Side-chain replacements in a minibinder against a 4'-phosphopantetheinyl transferase

The target is a 4'-phosphopantetheinyl transferase superfamily protein from Streptomycetaceae.

Target sequence: MGGGRPVPALLAAPGSITTRTAPVPAAARPAADAGWAPVAPAAVAERTPAGVQEAVVDCLVTHHPRLPRDRMGHRLNDAGRWLITEAVADLHGVRLSPRELARDEHRRWSVPELGLTASVAHCAAYSTVALVSGQPVGVDLQDHRDRPFAMQWLGALLGRPDGEPATMRDFAECEALIKASHIRKETFAGVRLPDWRPGWRPTNVGYLVRSADLGDGLQLALATDAPARVRWWWQPDPAAQPVRTATPTLEPAA

Starting binder sequence: SREEFEEALEDFRETALEYFGDEELVERAIELIRSGRPEEIARFENPPFIKFALSFVRFLRRIL

Here is the predicted structure of the unmutated complex.
Amino acid sequence: MGGGRPVPALLAAPGSITTRTAPVPAAARPAADAGWAPVAPAAVAERTPAGVQEAVVDCLVTHHPRLPRDRMGHRLNDAGRWLITEAVADLHGVRLSPRELARDEHRRWSVPELGLTASVAHCAAYSTVALVSGQPVGVDLQDHRDRPFAMQWLGALLGRPDGEPATMRDFAECEALIKASHIRKETFAGVRLPDWRPGWRPTNVGYLVRSADLGDGLQLALATDAPARVRWWWQPDPAAQPVRTATPTLEPAA
Amino acid sequence: SREEFEEALEDFRETALEYFGDEELVERAIELIRSGRPEEIARFENPPFIKFALSFVRFLRRIL
Repeated sequence: MGGGRPVPALLAAPGSITTRTAPVPAAARPAADAGWAPVAPAAVAERTPAGVQEAVVDCLVTHHPRLPRDRMGHRLNDAGRWLITEAVADLHGVRLSPRELARDEHRRWSVPELGLTASVAHCAAYSTVALVSGQPVGVDLQDHRDRPFAMQWLGALLGRPDGEPATMRDFAECEALIKASHIRKETFAGVRLPDWRPGWRPTNVGYLVRSADLGDGLQLALATDAPARVRWWWQPDPAAQPVRTATPTLEPAA
Repeated sequence: SREEFEEALEDFRETALEYFGDEELVERAIELIRSGRPEEIARFENPPFIKFALSFVRFLRRIL
């Protein structure tokens, strides 16, 4: 049994990601030696009651040079498929090609041979992959940006009183819900998000959401339909390995 | 102001692409808004998008 934590080699998606050999941008980590890895301690605080079988969501986060964008998002889709295959190889020991991933009518990824569902998100210079067995999963990343119309509109969809706008954290949780469920973006309305607190919180649509501030203004949200333990993984971009040595280390959730 | 208008349009464009994904539909709506004919958006064949886009028109009226 290997004694080290699994460290996925998530990078350089074929044909879609241009990785520049450069130090990690300081703007993404104002204190590269400090605030990046809050994920591991917060995730470990959750405990499953004794005797309860609970699924495990593996959530991998990687930092990389900003991905090229195109109008249709084709490069990001290719990067997402590549990231899923690398995560599966690292965590399950199975080498897949991106063409072996299945996608349903709601654009949700799966690995049928392993009974896994997957979700990916990209934001700024970060990507994430969430994997779980036997239940749906959605993941989203959002950075802080001033989007007053989007937040007002989402606030109304969430039923917030008196025109109270949503937050980017709310937006990330809603995106994760859409990715995990059959809720369509075009008709998204009437979802209620409970007040934020650490860990899973039930929504009124039968799914659970959670989110964490990863530092650098980045919000990560997860959604699923049953309680699950989250194991967090961090893979810095090897090509962007900084001359700085204070890259935080993610610890697996216990 | 013109700067506020353009910032609001970009907020709208990005949000619309995230939720509806139809670049042509989004750009047609923006063209109507720029040309002072936002009421014609009601004739699109996409009721959820119509509701979304008209909410943006109301938002614009509030910040003018």

All structures and effects on binding described here are computed predictions, not laboratory measurements.

Mutant 1 makes the replacements E14Q, E18F and F59I in the starting binder. In binder helix 1, E14 forms salt bridges with target R145 and R147, while E18 pairs with R147, touches F171 and makes a backbone hydrogen bond to K185. Binder F59, in helix 4, rests against target P148 and F149. Following these replacements, predicted binding is greatly reduced. The mutant has no reliable placement on the target. Removing acidic partners of the arginines is a plausible cause, but F59I may also contribute.

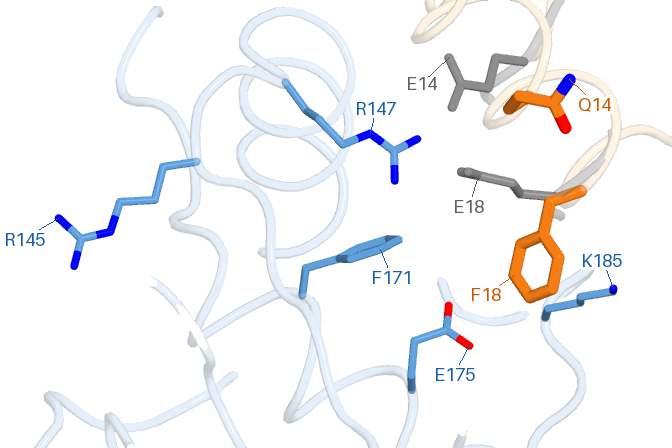
E18F and E14Q near target R145, R147, F171 and K185, with old side chains in gray, new ones in orange and target residues in blue. Dashes in these pictures mark polar contacts in a single prediction; the discussion ignores those that don't recur across predictions.

Mutant 2 carries F52N alone. Binder F52, in helix 4, lies against target F149 and W153. Under this variant, the interaction is predicted to be strongly disfavoured. No dependable bound structure emerges. A short, polar asparagine is probably a poor cover for these aromatic rings, which suggests that the position needs nonpolar surface.

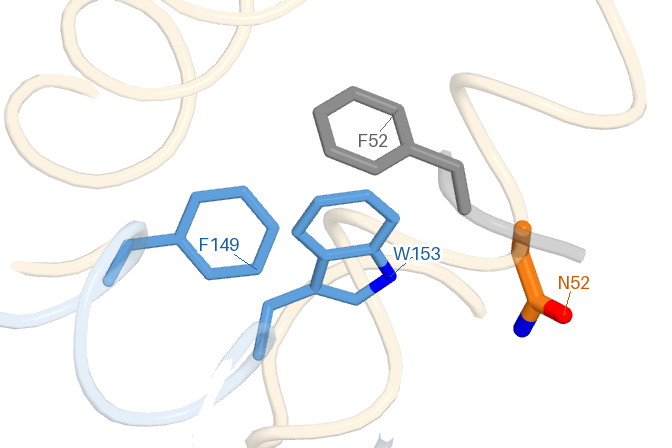
F52N laid onto the earlier design's pose, beside target F149 and W153.

Mutant 3 combines D11E, F52V and F56N. Binder D11, in helix 1, touches target R147 and F149 and hydrogen bonds to the backbone of F149 and A150. Binder F52 and its helix 4 neighbour F56 both meet target F149. Introducing these replacements sharply decreases predicted affinity. The binding mode becomes uncertain. The loss of aromatic cover around F149 could explain this, though the longer acid at position 11 cannot be judged separately.

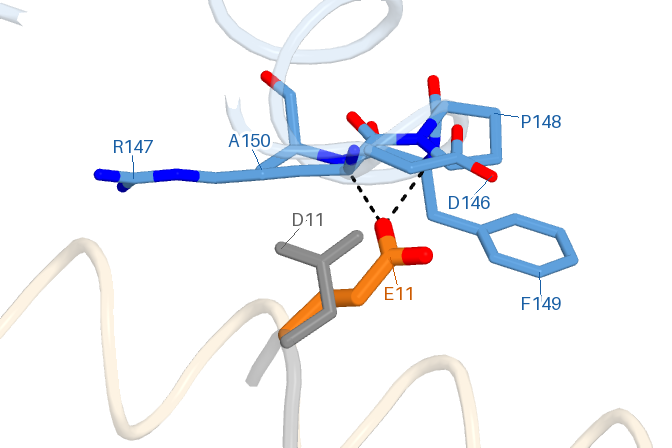
D11E beside target R147, P148, F149 and A150.

Mutant 4 carries D11I, Y19L and F52V. Binder Y19, in helix 1, contacts target W153, F171 and K185, while D11 binds the target backbone and F52 meets F149 and W153. Due to these replacements, the modelled interaction is severely undermined. The model cannot settle on a complex. Isoleucine has no side-chain hydrogen bonding group, and the other replacements shrink the surface facing W153, so any of them could be responsible.

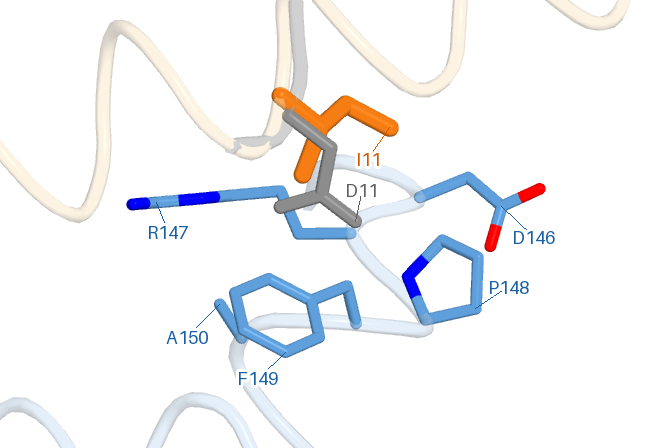
D11I laid onto the earlier design's pose, near target R147, F149 and A150.

Mutant 5 combines D11I, F52A and F56L, changing the binder aspartate that bonds to the target backbone and two phenylalanines that touch target F149. When these are introduced into the running best, still the starting binder, predicted binding is greatly weakened. No trustworthy contacts can be read. Polar anchoring and nonpolar bulk are removed together around F149, and both losses may matter.

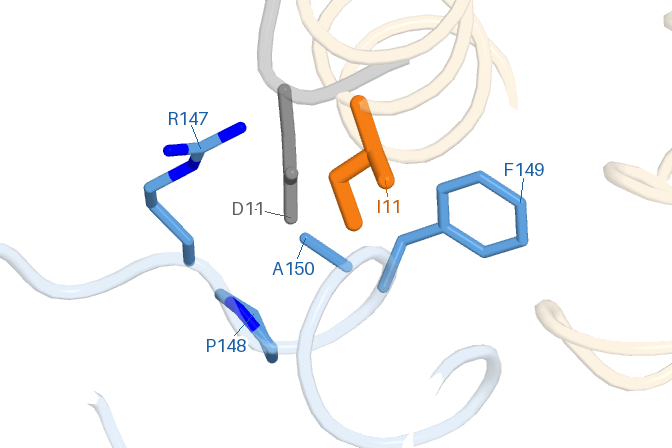
D11I laid onto the earlier design's pose, with target R147, P148, F149 and A150.

Mutant 6 carries D11E, F20Y and F52Q. Binder F20, in helix 1, touches target loop residue E186, D11 bonds to the backbone of F149 and A150, and F52 lies against F149 and W153. Following these replacements, predicted binding is much reduced. The binder's position is unresolved. A polar amide at position 52 recalls F52N and may be enough to explain the result, which leaves D11E and F20Y unjudged.

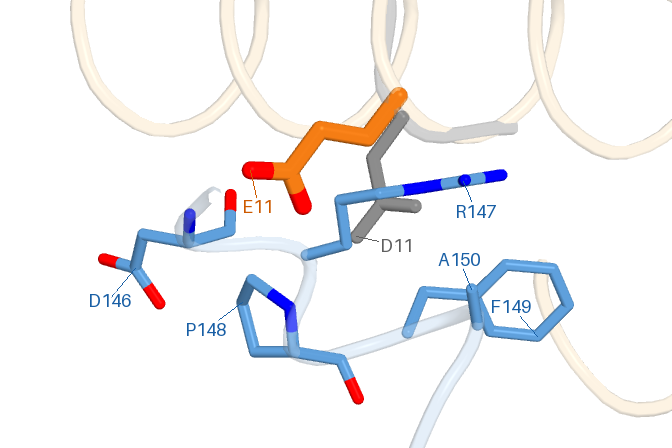
D11E laid onto the earlier design's pose, near target D146, R147, F149 and A150.

Mutant 7 combines E23D, F52L and F56Y. Binder E23, in helix 2, forms a salt bridge with target R71, and F52 and F56 flank target F149. Under this variant, the interaction is expected to be heavily disfavoured. Although each replacement is conservative, no convincing complex forms. A shorter acid, a branched side chain or an added hydroxyl could each spoil the fit.

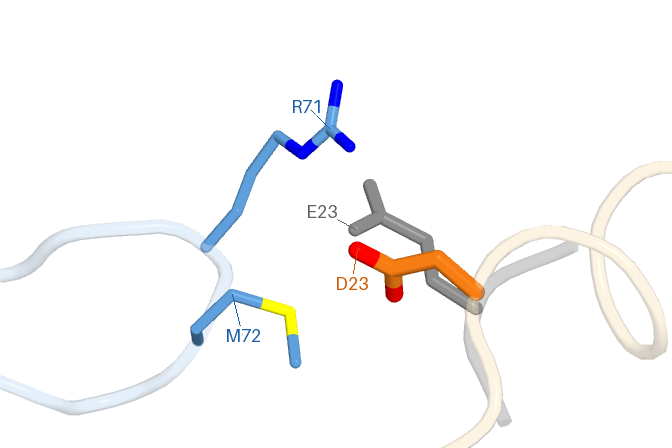
E23D laid onto the earlier design's pose, near target R71 and M72.

Mutant 8 carries only F20R, at the binder position that touches target E186. Introducing F20R greatly decreases predicted affinity. The arginine still touches E186 but forms no salt bridge with it. The contacts do not explain the loss, though the phenylalanine may help hold the binder's own helices together.

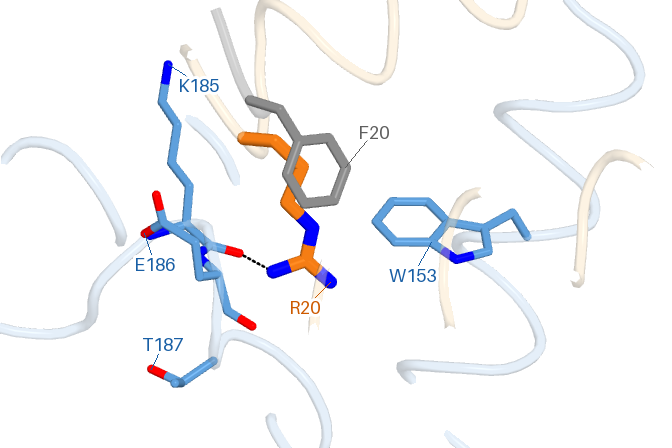
F20R near target W153, K185, E186 and T187.

Mutant 9 combines Y19G, E23D and F56L. Binder Y19 meets target W153, F171 and K185, E23 pairs with R71, and F56 touches F149. Due to these replacements, the predicted interaction is badly undermined. The model finds no reliable arrangement. Glycine removes a large contact surface and tends to destabilize helices, making it a likely contributor, but it is not tested alone.

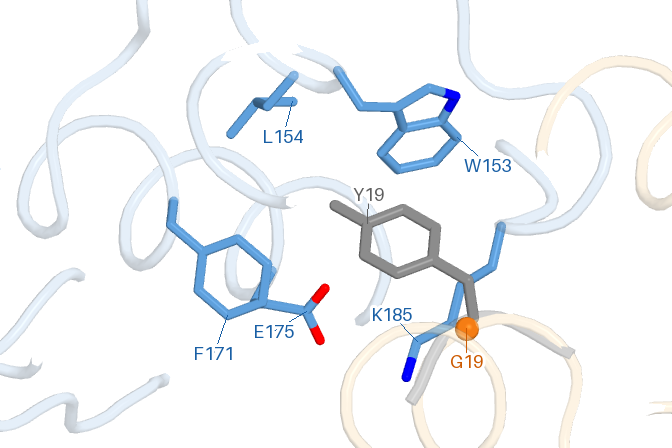
Y19G laid onto the earlier design's pose, near target W153, F171 and K185.

Mutant 10 carries Y19W alone, at the binder position facing target W153, F171 and K185. When Y19W is introduced into the running best, predicted binding is improved. The tryptophan keeps W153 and K185, gives up F171, and reaches target L154, L157, I178 and F188. Its broader ring probably buries more of this largely hydrophobic patch. Y19W is carried forward in the new running best.

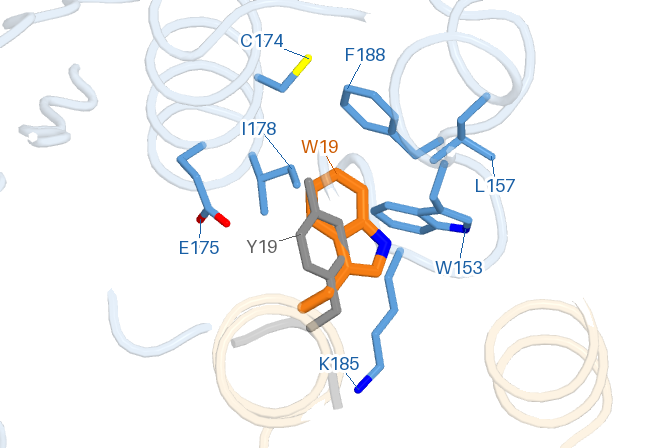
Y19W among target W153, L157, I178, K185 and F188.

Mutant 11 adds T15D. Binder T15, in helix 1, hydrogen bonds to target R147 and touches A150 and W153. Following T15D, predicted binding is greatly reduced. The aspartate forms a salt bridge with R147 and keeps A150 but loses W153. Binder S55 gains contact with target F149, while binder D11 loses its close contact with R147 and F149, including the hydrogen bond to the F149 backbone. A new negative charge one turn from D11 may displace that residue, costing more than the salt bridge returns.

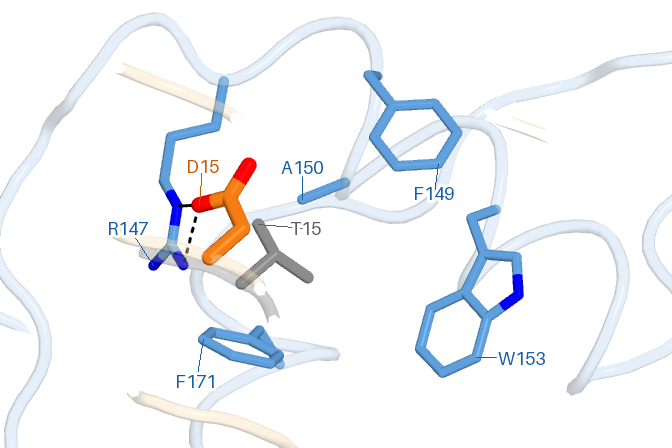
T15D near target R147, F149, A150 and W153.

Mutant 12 combines E23L, F59L and R62I. In the running best, binder E23 pairs with target R71 and touches M72, F59 rests on P148 and F149, and R62, in helix 4, hydrogen bonds to Q152. Under this variant, the interaction is predicted to be strongly disfavoured. Binder L23 touches R71 without a salt bridge, L59 keeps only F149, and I62 has no lasting target contact. The lost polar bonds and reduced cover of P148 may share the blame.

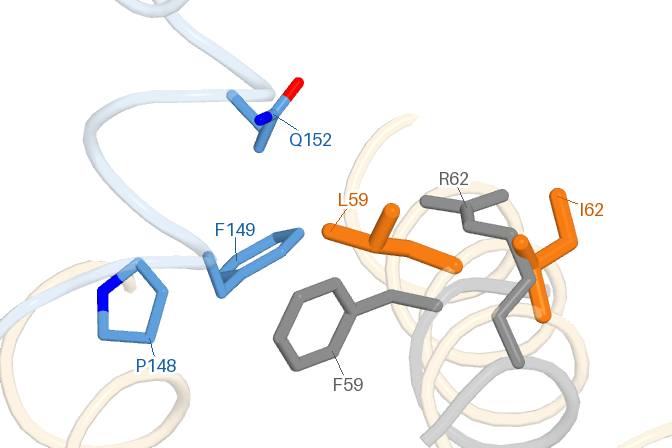
F59L and R62I near target P148, F149 and Q152.

Mutant 13 carries F12W. Binder F12, in helix 1, lies against target F149. Introducing F12W decreases predicted affinity by a wide margin. The tryptophan also touches F149, so the contacts offer no explanation. The larger ring may crowd neighbouring binder side chains.

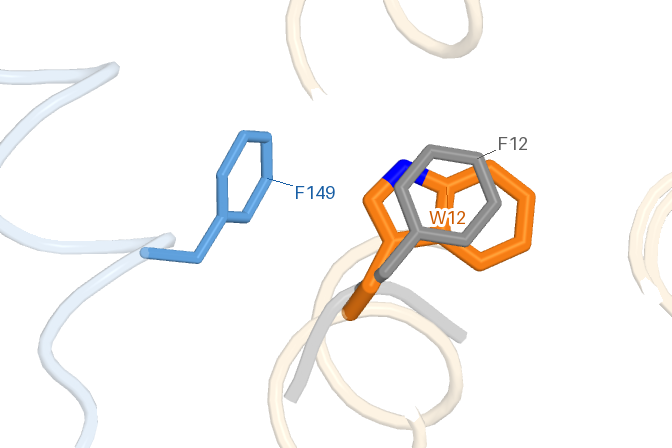
F12W beside target F149.

Mutant 14 combines E4L, D11E and A42S. Binder E4, in helix 1, and A42, in helix 3, have no persistent target contacts. Binder D11 now forms a salt bridge with target R147 alongside its contact with F149 and its backbone hydrogen bonds. Due to these replacements, the modelled interaction is severely undermined. Binder E11 keeps the hydrogen bonds and reaches P148 but loses the salt bridge, L4 meets F149, and S42 stays off the target.

Elsewhere in this mutant, binder A8, E18 and W19 gain contacts with target F149, R145 and E175, respectively. Binder F12 loses F149, and E14 loses its R145 salt bridge and its packing against R147. Helix 1 appears to sit less well, though no single replacement can be blamed.

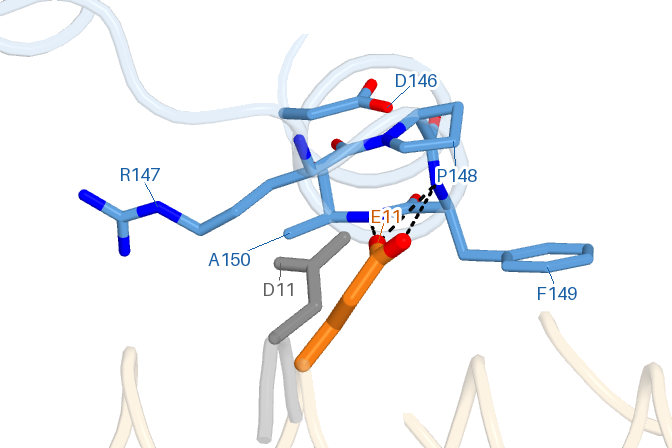
D11E with target D146, R147, P148, F149 and A150.

Mutant 15 carries W19I. Binder W19 contacts target W153, L154, L157, I178, K185 and F188. When W19I is introduced into the running best, predicted binding is weakened. The isoleucine only grazes W153, the binder shifts, and its T15 loses contact with W153. Hydrophobicity alone seems insufficient here without the reach of a large ring.

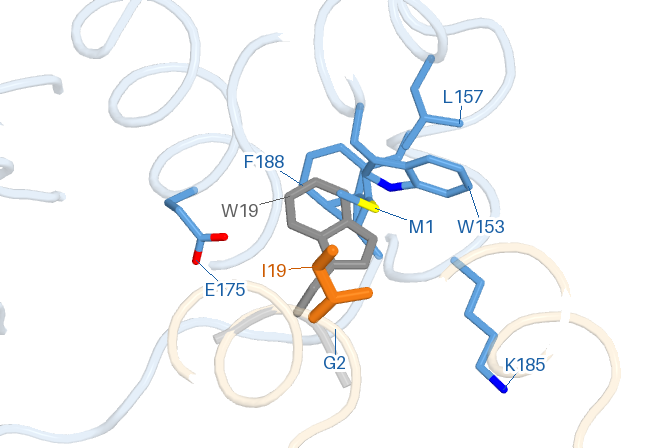
W19I near target W153, L157, K185 and F188.

Mutant 16 combines W19M, F52W and R62N. Binder W19 covers the patch around target W153 and L157, F52 meets F149 and W153, and R62 hydrogen bonds to Q152. Following these replacements, predicted binding is much reduced. No credible bound structure remains. Ring loss at position 19, extra bulk at 52 and shorter reach at 62 are all possible causes.

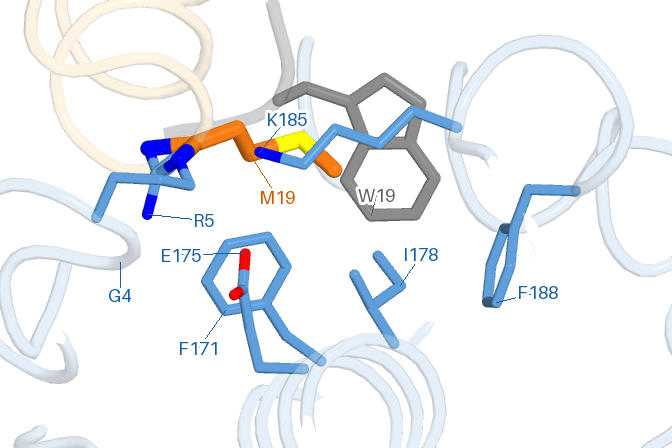
W19M near target F171, I178, K185 and F188.

Mutant 17 combines W19Y, E45P and F52M. Binder W19 spans the patch around target W153, E45 lies in a binder loop with no steady hold on the target, and F52 touches F149 and W153. Under this variant, the interaction is predicted to be favoured, and all three replacements are carried forward. Binder Y19 contacts W153, L157 and K185, M52 keeps F149 and W153, and P45 stays clear of the target. Binder T15 trades W153 for F149, and S55 gains W153.

Because tyrosine is the starting residue at position 19, the gain over the start belongs to E45P and F52M as a pair. Flexible methionine may fit the target's rings better, and proline may stiffen the loop before helix 4, but their effects are not separated.

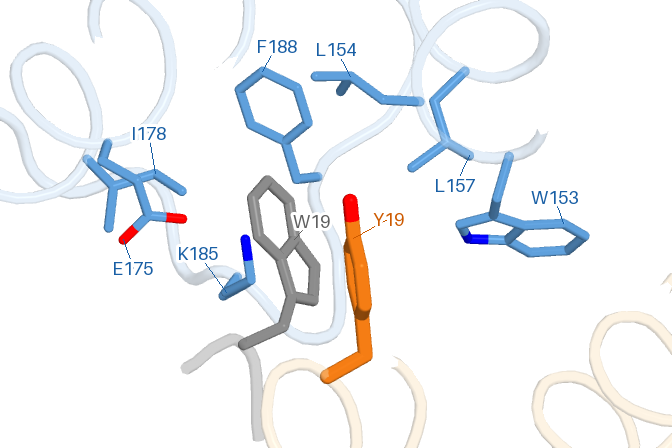
W19Y near target W153, L154, L157 and K185.

Mutant 17 is the overall best, with a confidently modelled interface and predicted binding far better than that of the starting binder.

Final binder sequence: SREEFEEALEDFRETALEYFGDEELVERAIELIRSGRPEEIARFPNPPFIKMALSFVRFLRRIL

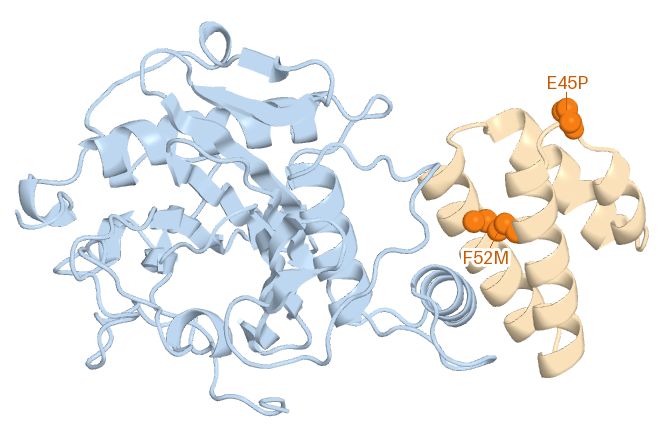
The whole final complex, with the target in pale blue, the binder in pale orange and side chains that differ from the start as orange spheres.

The predictions favour a binder that surrounds target F149 and W153 with well-fitted nonpolar side chains. Binder F12, F56 and F59 cover F149, and M52 spans both rings, with K51 and S55 also against W153. Position 52 accepts phenylalanine or, alongside P45, methionine. Asparagine there is disfavoured, and the other residues tried appear only in poorer combinations. Position 19 prefers a large aromatic, tyrosine or tryptophan, facing target W153, L157 and K185.

On the polar side, the favoured design keeps binder D11 at the target backbone of F149 and A150, E14 against R145 and R147, E18 and neutral T15 against R147, and R62 against Q152. Of these, only position 15 is tested alone. The predictions argue against aspartate at 15, tryptophan at 12, isoleucine at 19 and arginine at 20, so added charge or bulk is no gain in itself, even beside a seemingly suitable target residue.